Designing a Minibinder for a Ruminococcus SMI1/KNR4 Family Protein

A site that mixes hydrophobic and charged groups poses a chemical problem: a binder must cover the nonpolar surface without stripping water from charges that it cannot pair. The site considered here, on an SMI1/KNR4 family protein from Ruminococcus, placed aromatic and aliphatic side chains beside a glycine-containing turn and several carboxylates. All structures and binding outcomes below were predicted by computation, and none was measured in a laboratory.

Target sequence: MKGWIQNMDLYDSGQKLTKDIIKRFENILGLSFPDDYKEFMMKNNGGTPEEDLAYGFIDVVTNKTNDSDLRELFVFYEDEENDNFDDIMRIYKSMVNEKLIPPFFFPIGDDSGGDPLCMNLSQEEYGSIWFCDHELENSETGYLAASKIANSFTEFLNLLYEMTFDGDEDD

Starting minibinder, 68 residues: MPLTPEEEVEELWDLARGNPLELFIFVVQLKSEQKELEERGEADYTDEDLERIEELARERREENRRER

Computed backbone of the complex, before any changes:
Amino acid sequence: MKGWIQNMDLYDSGQKLTKDIIKRFENILGLSFPDDYKEFMMKNNGGTPEEDLAYGFIDVVTNKTNDSDLRELFVFYEDEENDNFDDIMRIYKSMVNEKLIPPFFFPIGDDSGGDPLCMNLSQEEYGSIWFCDHELENSETGYLAASKIANSFTEFLNLLYEMTFDGDEDD
Amino acid sequence: MPLTPEEEVEELWDLARGNPLELFIFVVQLKSEQKELEERGEADYTDEDLERIEELARERREENRRER
Repeated sequence: MKGWIQNMDLYDSGQKLTKDIIKRFENILGLSFPDDYKEFMMKNNGGTPEEDLAYGFIDVVTNKTNDSDLRELFVFYEDEENDNFDDIMRIYKSMVNEKLIPPFFFPIGDDSGGDPLCMNLSQEEYGSIWFCDHELENSETGYLAASKIANSFTEFLNLLYEMTFDGDEDD
Repeated sequence: MPLTPEEEVEELWDLARGNPLELFIFVVQLKSEQKELEERGEADYTDEDLERIEELARERREENRRER
């Protein structure tokens, strides 16, 4: 069940990405994406996992173990006038403009409750993956409270596990 | 002529097309826009209305979370 990095099946992925296309987005944003994320996105430009996937972390607010799900990995669209609500560029720009995240937090996806899953692109924590709580602020920064999940995108994918639901679907 | 908080959240949820992060962002954007309008005497919603919109949107996102 662990080790979804090479075998994650996604649906509703976006257009094919090339290194040149990703470089243009990096230039627009003034950001540099880790190689493992870029390689993944060239194979799968975002999308929704076919499995119900979850991950755990130590919640920065409670200092206790918490977990959440992976609803979607957001998508790069070259057409700036697209109307897709999984457009990673629009989500990022909106969140930075509303001062929900710092400019070095890149929202790569979310959970089913609307909590952003962000990649930290700062030099200090480069490539690390963070759960952002959409309801709680960090009192020192005013940004959403963020809890570290993993040190890299690859590690994050390897932490994923399939959820078991109450009320098994076969009754 | 403004929508009720309930109608506003339903419209925002329809616009979000089931994306809970977009619903959250839309509500944050609505609040920012209403603050600017209030400074010009043009706001459609009171603070109480905006609190109700936030509560309803939170409930919608929590329902979505429970649906896996």

The binder's second helix presented Leu21, Phe24, Ile25 and Phe26 to the target's hydrophobic residues. Its third helix and tail ran alongside the target's His134 and Glu135 and the turn from Asp111 to Asp115. Each trial was made on, and compared with, the best design so far, called the template.

Trial 1. Arginine was put in place of Glu67, a tail residue with no steady hold on the target. Predicted binding was stronger, and this design became the template. Arg67 found no lasting partner either, but neighboring Arg66 gained salt bridges to the target's Asp52 and Asp69 and a backbone hydrogen bond to its Ser112. The charge reversal probably helped the tail settle against an acidic surface.

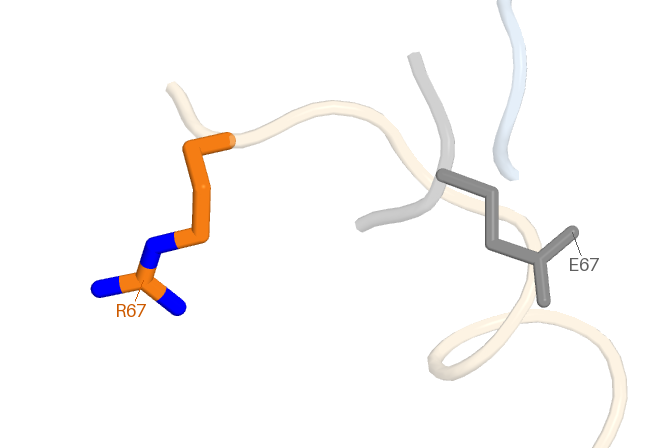
Arginine in place of Glu67, with the old side chain gray and the new one orange; target residues, blue in close-ups, are too distant to appear here. Dashes in these pictures mark polar contacts in a single prediction; a bond that most other predictions lack is treated as absent in the text.

Trial 2. Glycine went in place of Pro20, lysine in place of Phe24 and glutamate in place of Gln29, all in the second helix. On the target, the proline had touched Arg71 and Ser112 through Gly114, the phenylalanine Leu100, His134 and Leu144, and the glutamine Glu98. The variant was predicted to bind more weakly and was set aside. Gly20 only grazed the turn, Lys24 hydrogen-bonded to the target's His134 backbone, and Glu29 lay near the like charge of its Glu98. Lost packing was a plausible cause, although the changes were not separated.

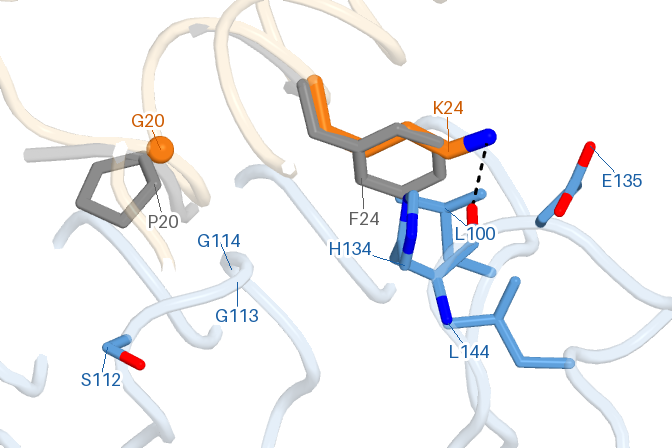
Glycine in place of Pro20 and lysine in place of Phe24, with target residues including Leu100, Gly114 and His134.

Trial 3. Asparagine was tried in place of Phe24, whose ring lay against the target's Leu100, His134 and Leu144. The change was expected to hurt greatly and was not kept. Asn24 touched the target's His134 and hydrogen-bonded to its backbone at Gly113 and Gly114, but reached neither leucine, and the binder's third helix and tail lost contacts. Polar bonds apparently could not repay the loss of a large hydrophobic surface.

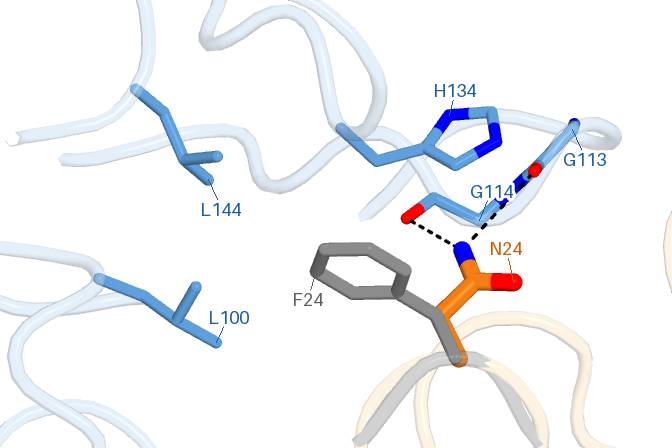
Asparagine in place of Phe24, with target Leu100, Gly113, Gly114, His134 and Leu144.

Trial 4. Lysine alone went in place of Phe24, the partner of the target's Leu100, His134 and Leu144. Predicted binding was weaker, so the phenylalanine stayed. Lys24 again traded packing for a hydrogen bond to the target's His134 backbone. This change was thus sufficient for a loss without its companions from trial 2, probably because a flexible, charged chain covered the leucines poorly.

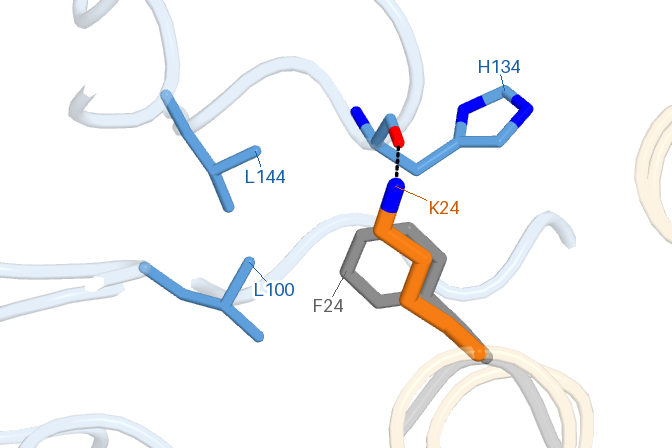
Lysine in place of Phe24, with target Leu100, His134 and Leu144.

Trial 5. Lysine was put in place of Leu21 and arginine in place of Glu22. The leucine had nestled among the target's Phe74, Asp110, Gly114 and Pro116, while the glutamate rested on its Phe85. By the model, this design was far less likely to bind, and it was dropped. It could not be placed reliably, so its contacts were unknown. The cost of burying a charge at position 21 was one possible explanation.

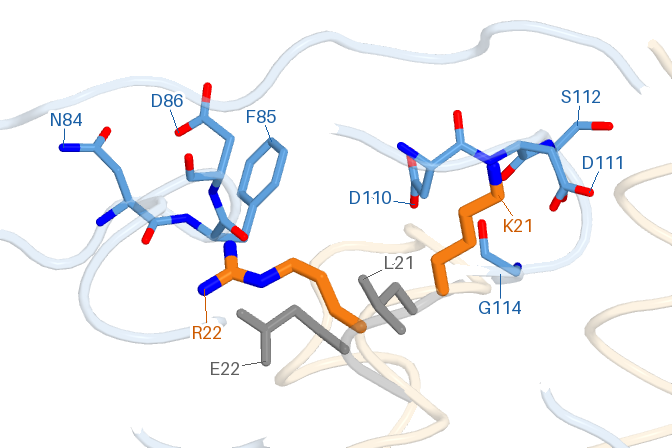
Lysine in place of Leu21 and arginine in place of Glu22, overlaid on the template's pose near target Phe85, Asp110 and Gly114.

Trial 6. The tail received threonine in place of Arg65 and asparagine in place of Arg68. Arg65 had formed salt bridges with the target's Asp111 and Asp115, whereas Arg68 merely brushed its Asp67. The pair was predicted to be harmful and was not retained. Asn68 remained as peripheral as its predecessor, and Thr65 only skimmed the target's Ser112 and Gly113, which made the missing salt bridges the likelier cause.

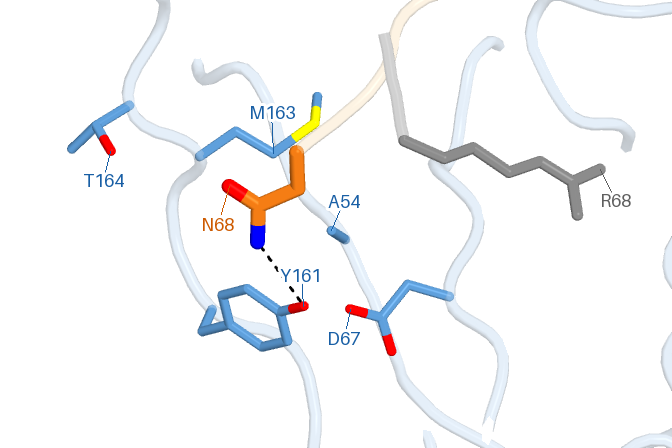
Asparagine in place of Arg68, with target residues including Asp67, Tyr161 and Met163.

Trial 7. Leucine went in place of Arg58, which leaned from the third helix onto the target's Glu135. The change was predicted to be harmless but brought no clear gain, and the template stood. Leu58 lay against the target's His134 and Glu135, suggesting that nonpolar contact could serve here about as well as a positive charge.

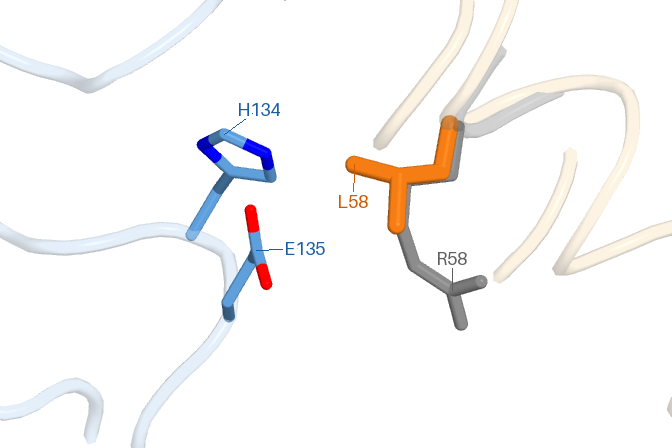
Leucine in place of Arg58, with target His134 and Glu135.

Trial 8. Lysine in place of Leu21 was combined with glutamine in place of Arg65 and asparagine in place of Arg66. The leucine had occupied the pocket by the target's Phe74, and the arginines had paired with its Asp111, Asp115, Asp52 and Asp69. Predicted binding was much weaker, and the changes were discarded. No dependable bound arrangement emerged. A charged pocket residue and a less positive tail may both have contributed.

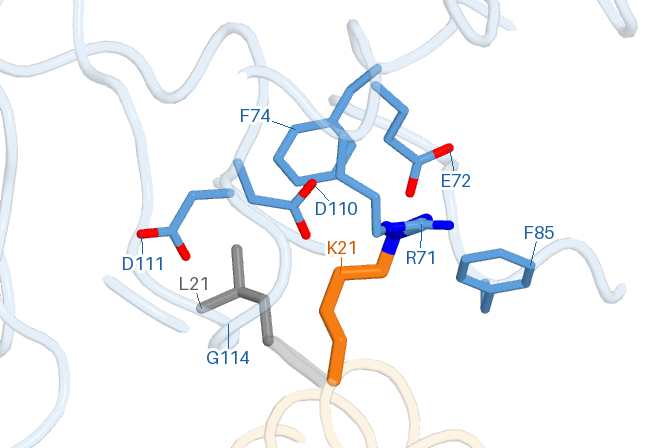
Lysine in place of Leu21, with target residues including Arg71, Phe74 and Asp110.

Trial 9. Lysine was put in place of Glu22, which touched the target's Phe85, and leucine in place of Asn64, which hydrogen-bonded to the backbone of its Ser112. These changes were expected to hurt, and neither was kept. Lys22 preserved the contact with the ring, but Leu64 hardly reached the serine, and Arg66 lost its salt bridge to the target's Asp69. Removing the asparagine's hydrogen bond may have loosened the start of the tail.

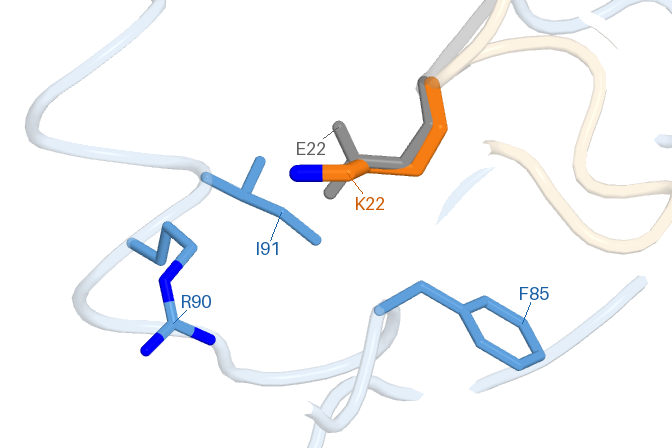
Lysine in place of Glu22, with target Phe85, Arg90 and Ile91.

Trial 10. Leucine in place of Arg58, beside the target's Glu135, was joined by proline in place of Arg61, which had touched its Gly113 and hydrogen-bonded to its His134. The design was predicted to bind far more weakly and was rejected. Pro61 made no lasting contact, and the bonds from Asn64 to the target's Ser112 and from Arg65 to its Asp111 disappeared. Since Leu58 alone had been tolerated, the proline was the probable cause, perhaps by distorting the third helix.

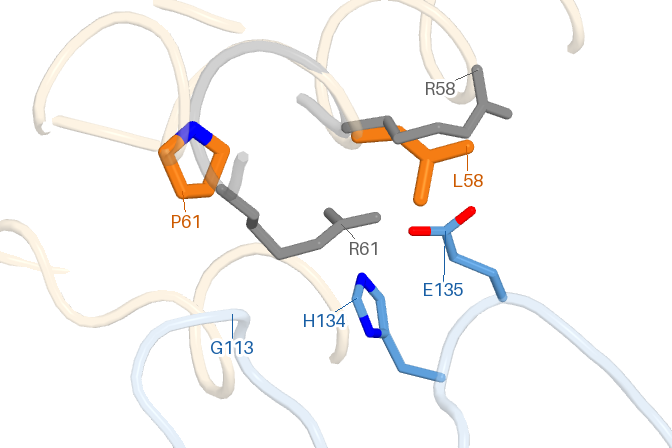
Proline in place of Arg61 and leucine in place of Arg58, with target Gly113, His134 and Glu135.

Trial 11. Isoleucine went in place of Leu21, methionine in place of Gln29 and aspartate in place of Arg58. The old residues had met the target's Phe74 pocket, Glu98 and Glu135, respectively. The combination was predicted to be very harmful, leaving the template unchanged. Ile21 kept the pocket contacts and added the target's Ile91, Met29 stayed on its Glu98, and Asp58 brought a negative charge close to its Glu135. Repulsion was a reasonable suspect, though a poorer fit of the β-branched isoleucine could not be excluded.

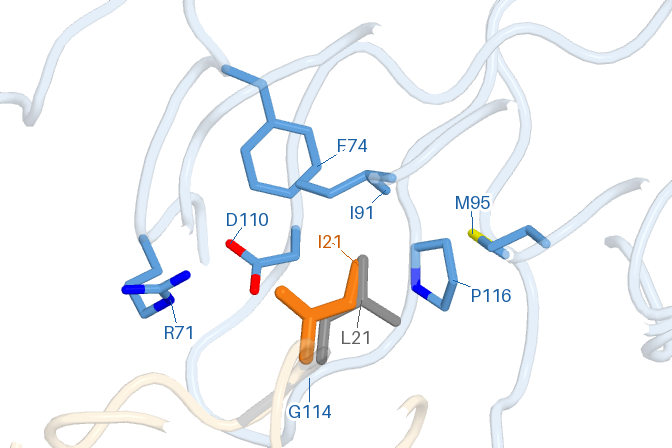
Isoleucine in place of Leu21, with target residues including Phe74, Ile91 and Pro116.

Trial 12. Lysine in place of Leu21, in the target's Phe74 pocket, was paired with aspartate in place of Asn64, the partner of its Ser112 backbone. By the model, binding became much less likely, and the variant was abandoned. Its position on the target was too uncertain to reveal contacts. Besides the presumed cost of burying lysine, aspartate would have added negative charge near an acidic turn.

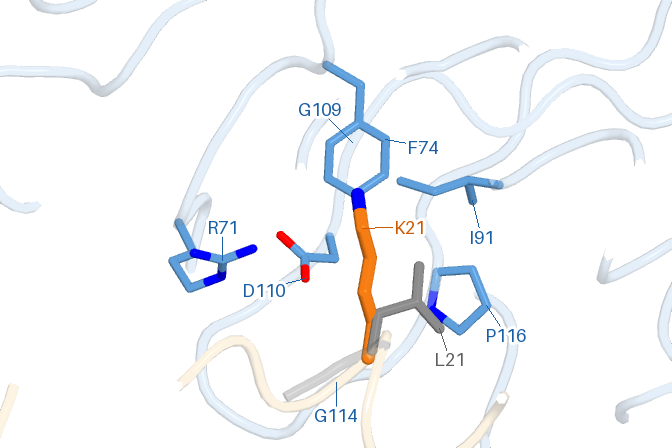
Lysine in place of Leu21, overlaid on the template's pose near target Phe74, Asp110 and Pro116.

Trial 13. Valine was put in place of Phe24, lysine in place of Ile25 and asparagine in place of Arg66. On the target, the phenylalanine had covered Leu100, His134 and Leu144, the isoleucine had touched Met95, and the arginine had bridged to Asp52 and Asp69. Predicted binding was far weaker, and nothing was carried forward. The model gave no trustworthy complex. Hydrophobic packing and charge pairing probably both suffered, in unknown shares.

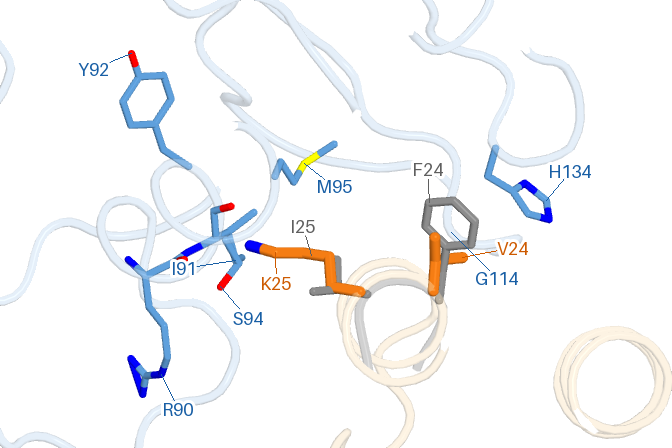
Lysine in place of Ile25 and valine in place of Phe24, overlaid on the template's pose near target Ile91, Met95 and His134.

Trial 14. Glutamate went in place of Gln29, which rested on the target's Glu98, and aspartate in place of Glu54, a third-helix residue without a steady target contact. The design was predicted to bind more tightly and became the template. Glu29 hydrogen-bonded to the target's Ser94, as Gln29 had in the starting design, despite the like charge of the nearby Glu98. Asp54 gained no partner, and Phe24 lost touch with the target's Leu144. The hydrogen bond may have helped, but the contacts did not clearly explain the gain.

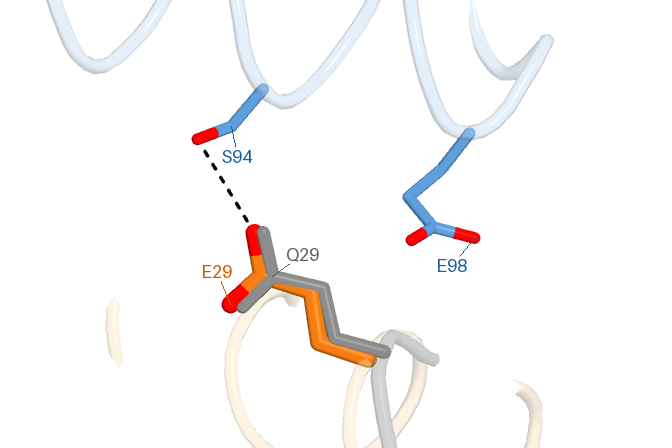
Glutamate in place of Gln29, with target Ser94 and Glu98.

Trial 15. Lysine was put in place of Leu15, in the first helix, and alanine in place of both Pro20 and Glu22. Leu15 had grazed the target's Phe85, Glu22 had lain against that ring, and Pro20 had touched the target's Arg71 and Ser112 through Gly114. The set was predicted to be helpful, and all three changes entered the template. Lys15 and Ala22 both rested on the target's Phe85, while Ala20 touched only its Gly113. A more positive binder may have suited the acidic target, but no single change could be credited.

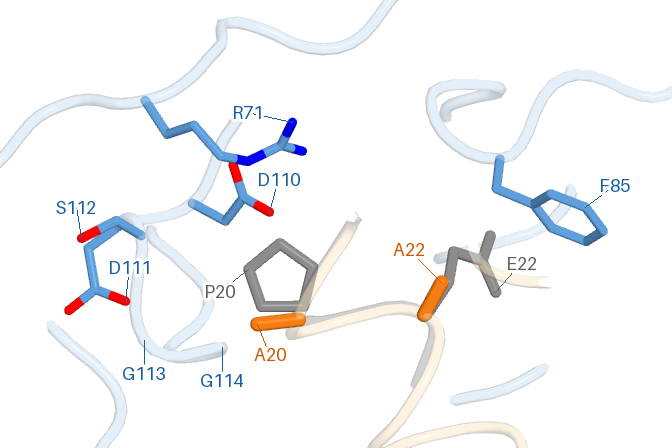
Alanine in place of Pro20 and Glu22, with target residues including Arg71, Phe85 and Gly113.

Trial 16. Glutamate was tried in place of Arg66, which held a salt bridge to the target's Asp52 and a backbone hydrogen bond to its Ser112. Predicted binding was weaker, and the arginine was retained. Glu66 had no stable contact, presumably because the target's carboxylates repelled it. The binder's Arg68 took up salt bridges with the target's Asp52 and Asp69, evidently without making up the loss.

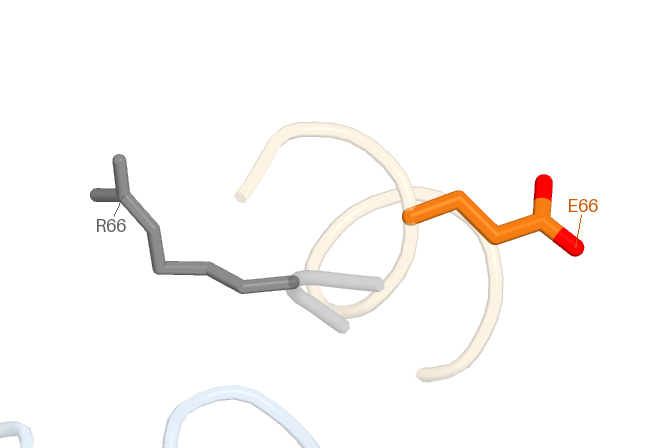
Glutamate in place of Arg66, with no target residue near enough to be drawn.

Trial 17. Lysine in place of Leu21, in the target's Phe74 pocket, was accompanied by tryptophan in place of Phe26, which lay against its Phe85. The changes were expected to hurt severely and were not adopted. As with every variant bearing Lys21, no reliable placement was found. Although that change was never tested alone, the pattern suggested that the pocket could not accommodate a charge, even with the target's Asp110 nearby.

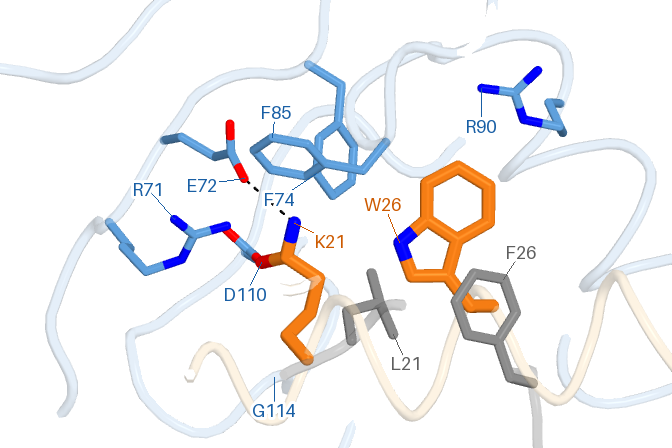
Lysine in place of Leu21 and tryptophan in place of Phe26, with target residues including Phe74, Phe85 and Asp110.

Trial 18. Asparagine went in place of Asp14, isoleucine in place of Ala22 and tyrosine in place of Phe24. Asp14 had no regular partner, Ala22 touched the target's Phe85, and Phe24 covered its Leu100 and His134. The variant was predicted to bind more weakly and was set aside. Asn14 remained unengaged, Ile22 also reached the target's Ile91, and Tyr24 kept the ring's packing while hydrogen-bonding to the target's His134 backbone. However, the binder's Lys15 and Asn19 lost contacts with the target's Phe85, and Arg17 lost a salt bridge to the target's Asp83. The bulkier side chains may have displaced this part of the binder.

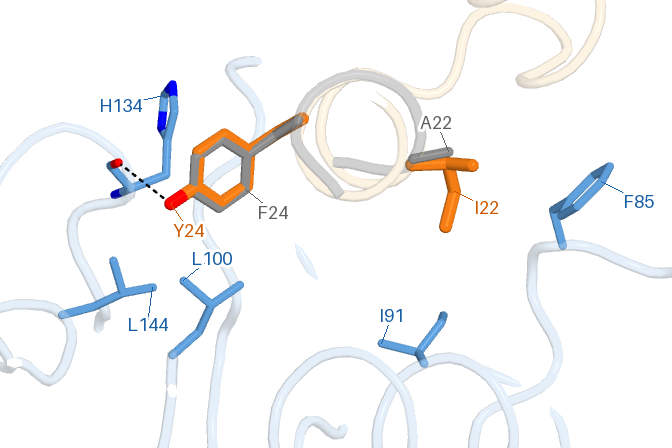
Tyrosine in place of Phe24 and isoleucine in place of Ala22, with target Phe85, Ile91, Leu100, His134 and Leu144.

The best design was that of trial 15, whose predicted binding was far stronger than that of the starting design. It carried the new residues Lys15, Ala20, Ala22, Glu29, Asp54 and Arg67, and its interface was modelled with confidence.

Final sequence: MPLTPEEEVEELWDKARGNALALFIFVVELKSEQKELEERGEADYTDEDLERIDELARERREENRRRR

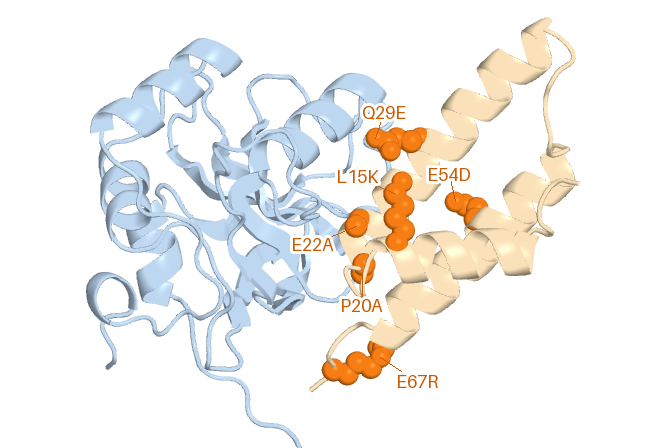
The final complex, with the target pale blue, the binder pale orange and the side chains that differ from the start as orange spheres.

For this target, the predictions favored a hydrophobic center on the binder's second helix: leucine at 21 for the target's Phe74 and Pro116, phenylalanine at 24 for its Leu100 and His134, and probably a nonpolar residue at 25 for its Met95. Beside that center they favored Arg66 for the target's Asp52 and, on the evidence of combined changes, Arg61 for its His134, Asn64 for its Ser112 backbone and Arg65 for its Asp111 and Asp115. The predicted gains came around these anchors, in designs with a more positive tail, alanines at 20 and 22 alongside Lys15, and a hydrogen-bonding glutamate at 29 alongside Asp54. The predictions disfavored lysine at 21, polar replacements at 24 even when they added hydrogen bonds, proline at 61, and negative charge at 66 and perhaps at 58.